User: TnpV, a bacterial protein, offers a mostly helical site where oily side chains lie among many acidic ones and a few basic ones. How can a nanobody cover the oily patches without stranding the charges?

The target is: MKEKIIENGIEYVKRGDYYYPNVEVPKKRYPIGVYGRLHKEFIKEYRKGFYTSLILQGKLDEYIYEIDREAYNMLNDLISKYAEQEGVTEKLKAENQMLWVQRMNNIRSRVTDIVNSDFIFV

The starting nanobody is: QVQLQESGGGLVQPGGSLRLSCAASGDTPRIYELGWYRQSPGKQRELVATILRSGDTVHVYSVKGRFTISRENAKNAWYLQMNSLKPEDTGVYYCHAKVRGFGQSWGQGTQVTVSS

A model of the two together, with the target as the first chain:
């Protein structure tokens, strides 16, 4: 059975028992999470000139993607810093997992507020 | 972009004190985190202290109670007050900033030597 066929000028590749079009999809994808969506709505409402500038340049999706990634890096970095300062370690997790979870949840909540106030809604 | 310039390093006896200063210029409103790192001989660069926009601070355990990070927003400056210095604190100290959309900025470093 042929792995690839051409029909009406379109290449198809075999996947299991079926042939699918072998077409390239544009590779610029900007998957974003909650932080990117929040920042986008924030600049749309409170930074209208900047938001419009990004649209006119065709740079909005790329900008929001970079902000989303940077926000998650900030979140994880600060969680690590606060955990280290407050003694929320792998040793604590091994000795008293419930306390470790409680402390870590507290840190995550505080750091989430910091990322929102200091990075996202600015 | 943000440019950083440290000052205040030097040679000091054990138990002594130094105050490091960092001045920022350029796109300073985008800075969301300020800090100090150090690199001891034979070791990798490590965090010493961080200060956030809120004024909240994080110090690593080895300097807690001896070092204090602070900021002066009107001058775009932050400081590291280092008290009760030990030979183990010897190293090159770097001021550091995280800048939204531009990543990190580092100073050139200032030498701190604690020796009898």
């Amino acid at each position: 059975m042929k792995e690839k066929i051409i029909e009406n000028g379109i290449e198809y590749v075999k996947r299991g028992d079926y042939y699918y079009p072998n077409v390239e999809v544009p590779k610029k994808r900007y998957p974003i999470g909650v932080y990117g969506r929040l920042h986008k709505e924030f600049i749309k409402e409170y930074r209208k000139g900047f938001y419009t500038s990004l649209i006119l340049q065709g740079k909005l999706d790329e900008y929001i993607y970079e902000i989303d990634r940077e926000a998650y890096n900030m979140l994880n970095d600060l969680i690590s810093k606060y955990a280290e300062q407050e003694g929320v370690t792998e040793k604590l997790k091994a000795e008293n997992q419930m306390l470790w979870v409680q402390r870590m949840n507290n840190i995550r909540s505080r750091v989430t507020d910091i990322v929102n106030s200091d990075f996202i809604f600015v | 972009q943000v440019q950083l310039q440290e000052s205040g390093g030097g040679l000091v006896q054990p138990g002594g004190s130094l105050r490091l200063s960092c001045a920022a210029s350029g796109d300073t409103p985008r800075i969301y985190e300020l800090g100090w790192y150090r690199q001891s001989p034979g070791k990798q660069r490590e965090l010493v202290a961080t200060i956030l926009r809120s004024g909240d601070t994080v110090h690593v355990y080895s300097v807690k109670g001896r070092f204090t990070i602070s900021r002066e927003n009107a001058k775009n400056a932050w400081y590291l007050q280092m008290n009760s210095l030990k030979p183990e604190d010897t190293g090159v100290y770097y001021c550091h900033a995280k800048v939204r959309g531009f990543g990190q900025s580092w100073g050139q470093g200032t030498q701190v030597t604690v020796s009898s």

Expert: It has to pair hydrophobic packing with well-placed polar partners. At the start, the nanobody's Y32 in CDR1 lies on the target's M74 and F119, CDR2 covers the target's L78, Y82 and I114, and CDR3 reaches its I67, E70 and D77. Numbering runs sequentially along each chain, not by an antibody scheme. All structures and binding effects here are computed from a model's judgment of the interface, not measured.

User: Take T50N/D56E in CDR2. T50 hydrogen-bonds to the target's K81, while D56 only grazes its Y82.

Expert: Predicted affinity falls sharply. E56 reaches the target's I114, but N50 hardly meets K81, and the nanobody's L52 leaves Y82. Trading a hydrogen bond for an acid against an oily residue is probably a poor exchange.

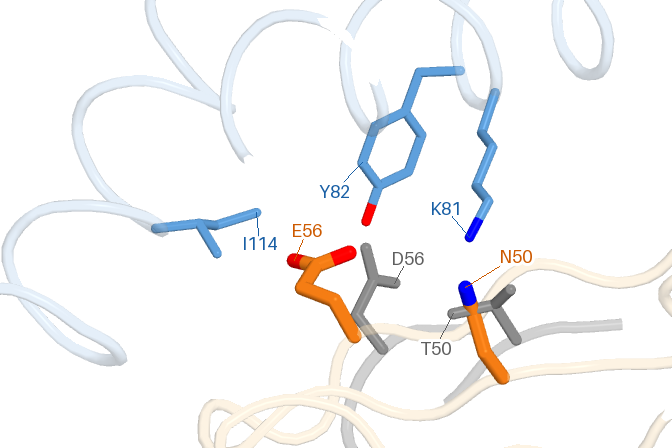
T50N/D56E near the target's K81, Y82 and I114, with old side chains gray, new ones orange and target residues blue. Here and below, any dashes link polar atoms that lie close in one sampled model; the text goes by what most predictions agree on, which may be fewer bonds.

User: What about E33D/G101L? E33 in CDR1 forms a salt bridge with the target's K81 but sits near its like-charged D77. G101 in CDR3 has a backbone hydrogen bond to the target's E70.

Expert: This candidate is expected to be a stronger binder and becomes the current lead. D33 keeps both charge interactions. L101 keeps the backbone bond and adds packing on the target's Y63, E66 and I67, though the neighboring R100 loses some contacts. Filling space that glycine leaves empty is the likely gain, but the changes are not separated.

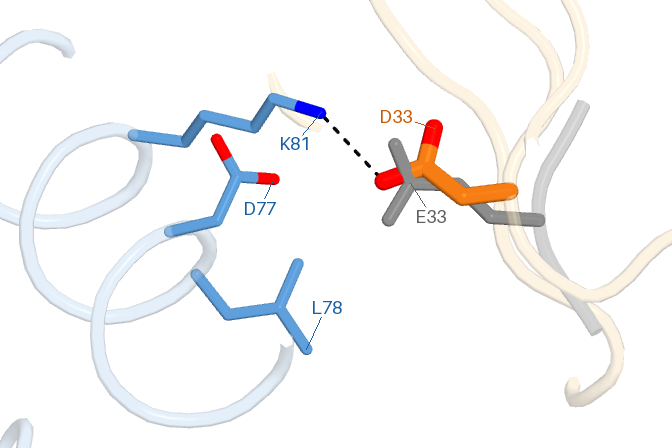
E33D beside the target's D77, L78 and K81.

User: And Y32R/R53Q on that lead? Y32 hydrogen-bonds to the target's E70 and packs on E70, M74 and F119. R53 in CDR2 rests against the target's D118.

Expert: The pair is predicted to be strongly deleterious, and no reliable binding geometry emerges. Plausibly, arginine suits the oily patch poorly, while glutamine removes a positive charge beside an acid.

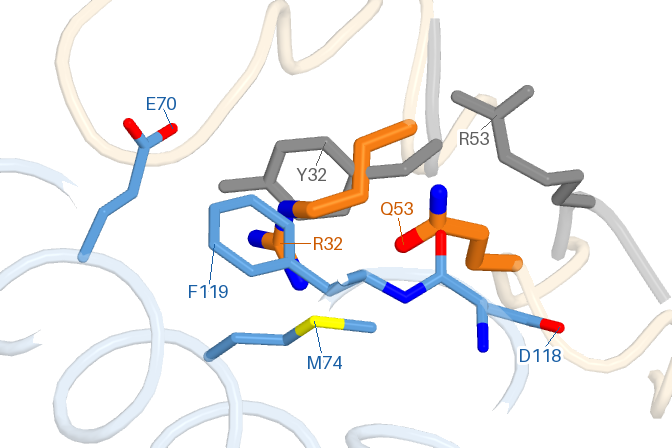
Y32R/R53Q laid onto the earlier pose, with the target's E70, M74, D118 and F119.

User: How does L52I/V99Y fare? L52 in CDR2 packs on the target's L78 and I114, and V99 in CDR3 just brushes its E70.

Expert: It is predicted to bind much worse. I52 holds I114 but loses L78, Y99 finds no lasting partner, and the nanobody's Y32 loses E70. Isoleucine's earlier branch may fit badly, or the bulky tyrosine may disturb the loops.

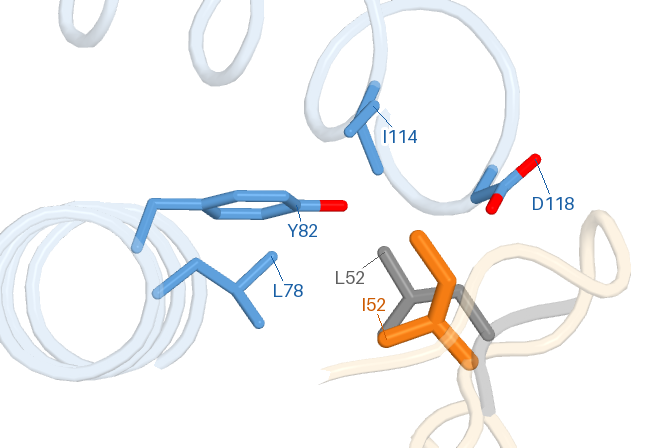
L52I among the target's L78, Y82, I114 and D118.

User: Consider D56A/V99I. D56 skims the target's Y82 and I114, and V99 skims its E70.

Expert: These changes are predicted to stabilize the complex, so both carry forward. The new residues still make only glancing contact, but CDR2 gains hydrogen bonds, from R53 and S54 to the target's D118 and from T57 to its Y82. Removing an acid near a hydrophobic surface may let the loop settle, although I99 could contribute too.

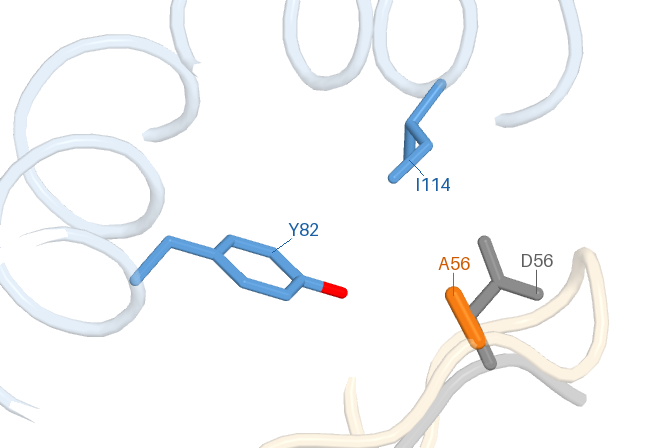
D56A next to the target's Y82 and I114.

User: What happens with L34V/S54G? L34 in CDR1 has no consistent target contact. S54 hydrogen-bonds to the target's D118 through both backbone and side chain.

Expert: Predicted affinity rises, making this the current lead. G54 retains the backbone bond, and V34 stays off the target. The nanobody loses D33's salt bridge and R53's backbone bond, so the contacts do not explain the gain. Glycine might ease a tight turn.

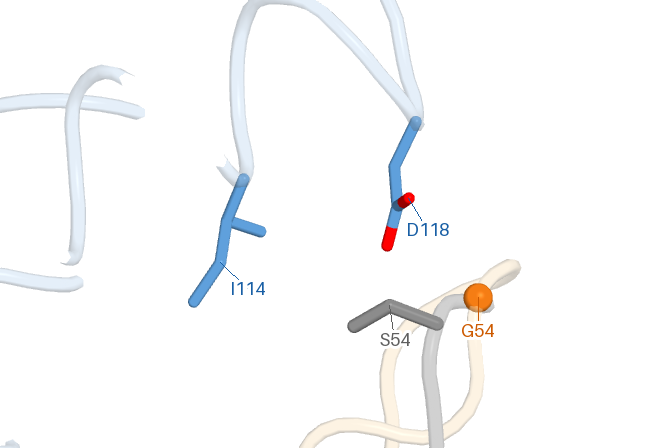
S54G near the target's I114 and D118.

User: Next is R53Y/F102L. R53 now packs on the target's D118 and V122. F102 in CDR3 lies across its E66, R69 and E70, with a backbone bond to E70.

Expert: This is expected to be a far weaker binder, with no dependable placement on the target. Losing the charge beside D118 or the flat ring against the helix could each be responsible.

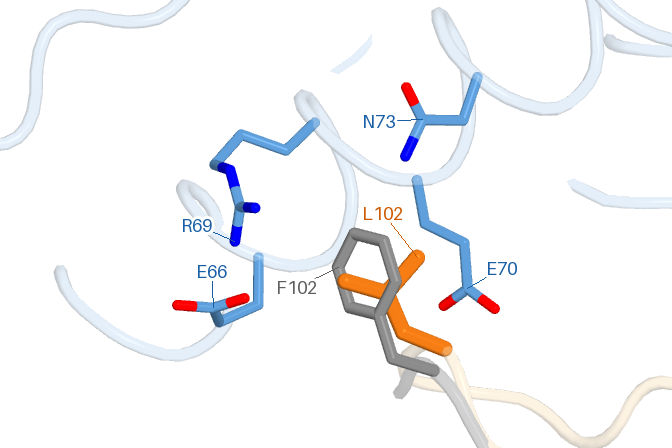
F102L laid onto the earlier pose, with the target's E66, R69, E70 and N73.

User: What of Y32S/R53S, replacing the ring on the target's E70, M74 and F119 and the arginine on its D118 and V122?

Expert: The pair is predicted to destabilize the complex severely, leaving its arrangement uncertain. Serines are probably too short to cover either surface.

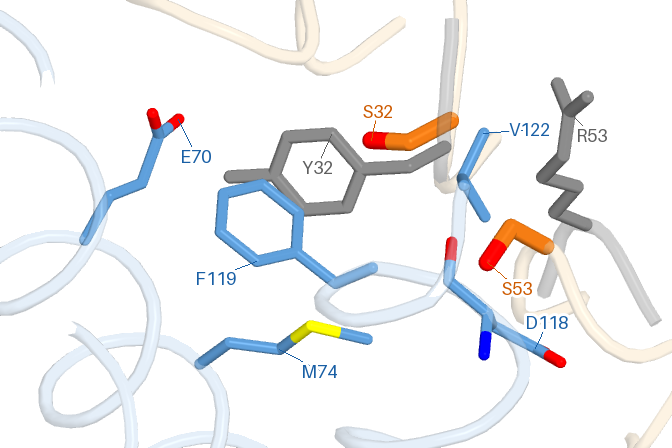
Y32S/R53S laid onto the earlier pose, with the target's E70, M74, D118, F119 and V122.

User: And Y32I/G54A? Y32 bonds to the target's E70 and covers M74 and F119, while G54's backbone bonds to its D118.

Expert: Predicted affinity drops steeply. I32 still packs on M74 and F119 but loses E70. A54 keeps the backbone bond, yet the nanobody's R53 leaves V122 and A56 leaves I114. Hydrophobic packing alone seems insufficient at 32, though the added methyl at 54 may also shift CDR2.

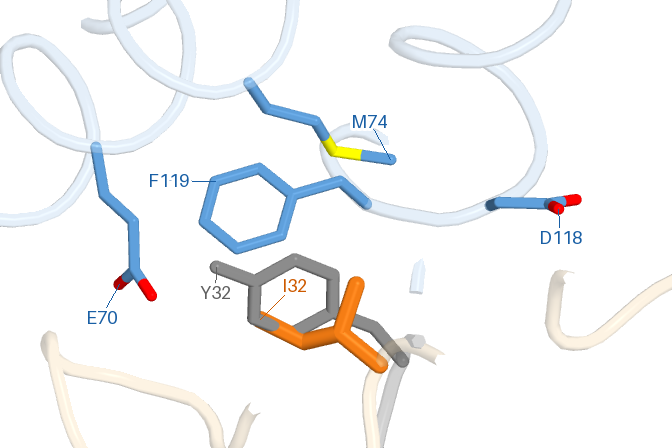
Y32I facing the target's E70, M74, D118 and F119.

User: How about G55K/F102M? G55 in CDR2 makes no regular target contact, and F102 covers the target's E66, R69 and E70.

Expert: The candidate is predicted to bind far worse and has no trustworthy pose. Flexible methionine may be a poor substitute for a ring, or the CDR2 turn may need glycine at 55.

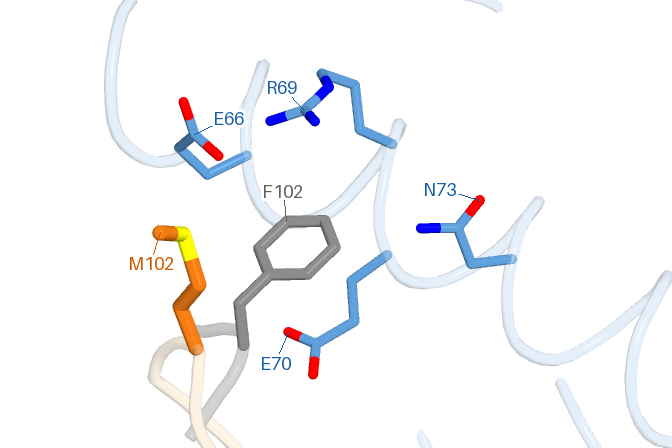
F102M laid onto the earlier pose, with the target's E66, R69, E70 and N73.

User: Take R53E/G54D. Both original residues contact the target's D118, and R53 also meets its V122.

Expert: That is predicted to be highly deleterious, and the nanobody finds no convincing position. Two new acids beside D118 would be expected to repel it.

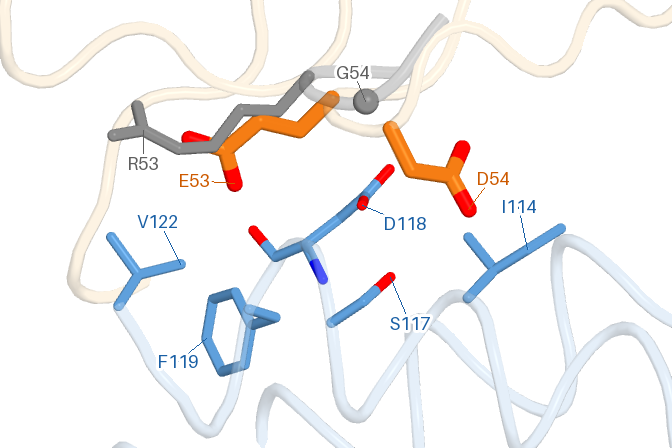
R53E/G54D laid onto the earlier pose, with the target's I114, S117, D118, F119 and V122.

User: What about Y32G/R53K? Again, Y32 meets the target's E70, M74 and F119, and R53 its D118 and V122.

Expert: A much weaker binder is expected, with no well-defined geometry. Lysine preserves the charge, but glycine removes the whole ring, so this cannot show whether lysine alone would serve.

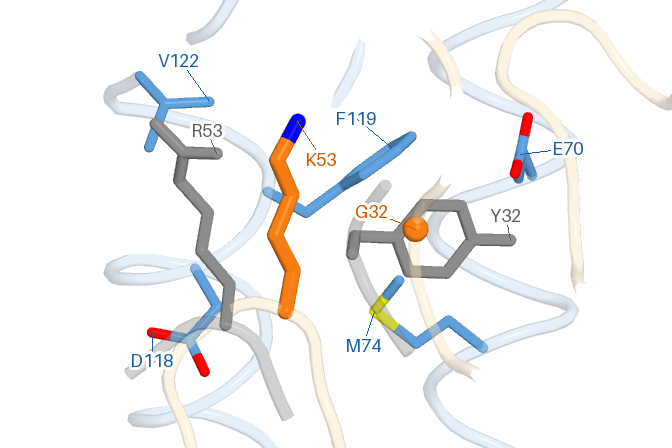
Y32G/R53K with the target's E70, M74, D118, F119 and V122.

User: And R100Y/G103D in CDR3? R100 packs on the target's F119 and hydrogen-bonds to its backbone. G103 lightly touches its E70.

Expert: These are predicted to destabilize the complex greatly, and no pose is credible. Tyrosine probably cannot reproduce arginine's bond, and aspartate would bring negative charge close to E70.

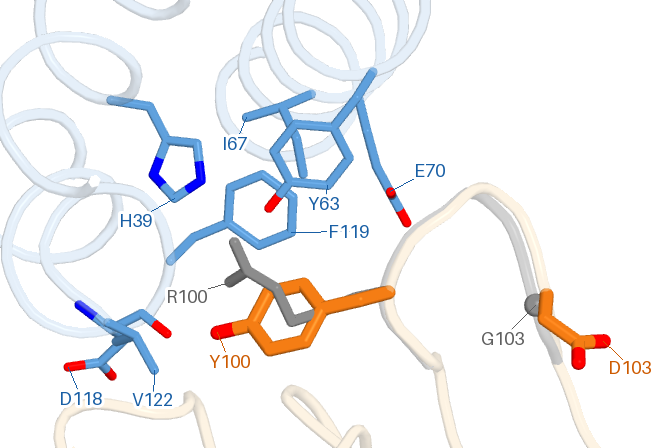
R100Y/G103D laid onto the earlier pose, with the target's H39, Y63, I67, E70, D118, F119 and V122.

User: How does Y32G/F102R do? Both original rings contact the target's E70, with Y32 also on M74 and F119, and F102 on E66 and R69.

Expert: It is predicted to bind worse. Neither new residue holds a contact, and CDR2 loses several, although the framework's Y37 gains a hydrogen bond to the target's K81. Nearby acids apparently do not guarantee arginine a partner. The penalty is milder than with Y32G/R53K, hinting that R53 matters in its own right.

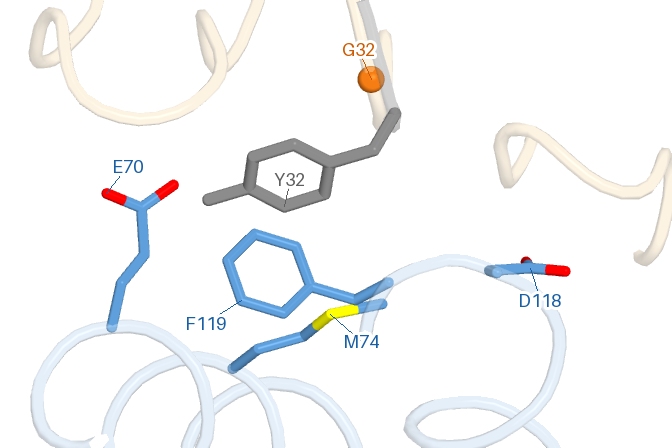
Y32G opposite the target's E70, M74, D118 and F119.

User: Consider D33E/V58I. D33 sits near the target's D77, and V58 in CDR2 packs on its K81, Y82 and Q85.

Expert: The result is predicted to be about neutral, so the current lead stays. E33 restores the K81 salt bridge while remaining near D77, and I58 keeps valine's partners. The nanobody's A56 and T57 lose their contacts with I114 and Y82, which may offset any gain.

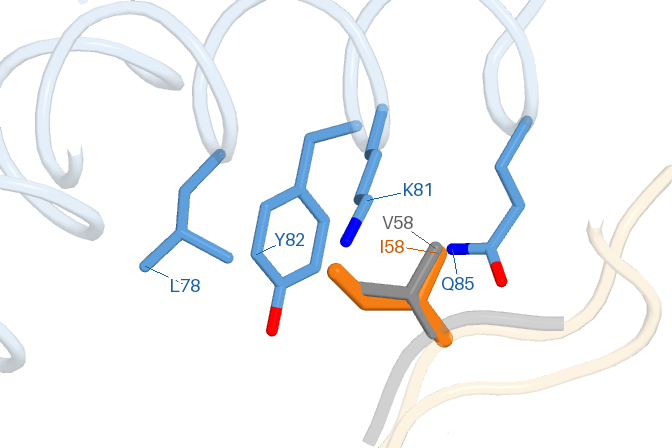
V58I against the target's L78, K81, Y82 and Q85.

User: What about Y32V/F102Y? Y32 spans the target's E70, M74 and F119, and F102 its E66, R69 and E70.

Expert: Predicted affinity falls a long way. V32 keeps M74 and F119 but loses E70. Y102 holds E70 and adds a hydrogen bond to the target's N73, but gives up E66 and R69. As with isoleucine, the missing tyrosine at 32 is a likely cause, though Y102 may share the blame.

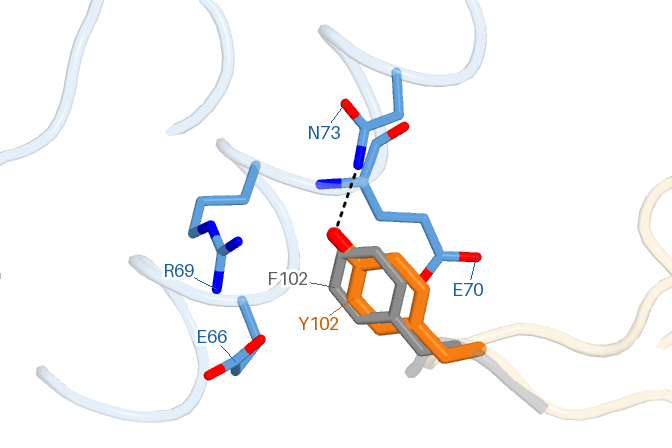
F102Y beside the target's E66, R69, E70 and N73.

User: Which design comes out best, and what does this target want?

Expert: The best carries E33D/L34V/S54G/D56A/V99I/G101L. It has a confidently modelled interface and is predicted to bind far better than the start.

Its sequence is: QVQLQESGGGLVQPGGSLRLSCAASGDTPRIYDVGWYRQSPGKQRELVATILRGGATVHVYSVKGRFTISRENAKNAWYLQMNSLKPEDTGVYYCHAKIRLFGQSWGQGTQVTVSS

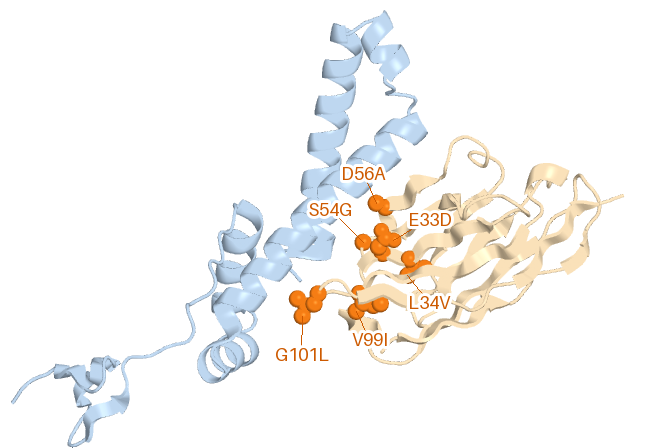
The whole final complex, with the target pale blue, the nanobody pale orange and changed side chains as orange spheres.

The predictions favor a nanobody that surrounds the target's E70 and covers the oily surfaces nearby. Tyrosine at 32 does both, hydrogen-bonding to E70 while packing on M74 and F119. Leucine at 101 and phenylalanine at 102 pack along the helix and bond to E70 through their backbones. R100 holds the target's F119, and K98 pairs with its D77.

In CDR2, they favor leucine at 52 on the target's L78 and I114, arginine at 53 against D118 and V122, small uncharged residues at 54 and 56, and valine or perhaps isoleucine at 58. The salt bridge from position 33 appears dispensable.

They disfavor new acids near the target's D118, E70 or I114, and every tried replacement of the nanobody's Y32, R53 or F102. Since all changes come in pairs, these preferences for individual positions remain inferences.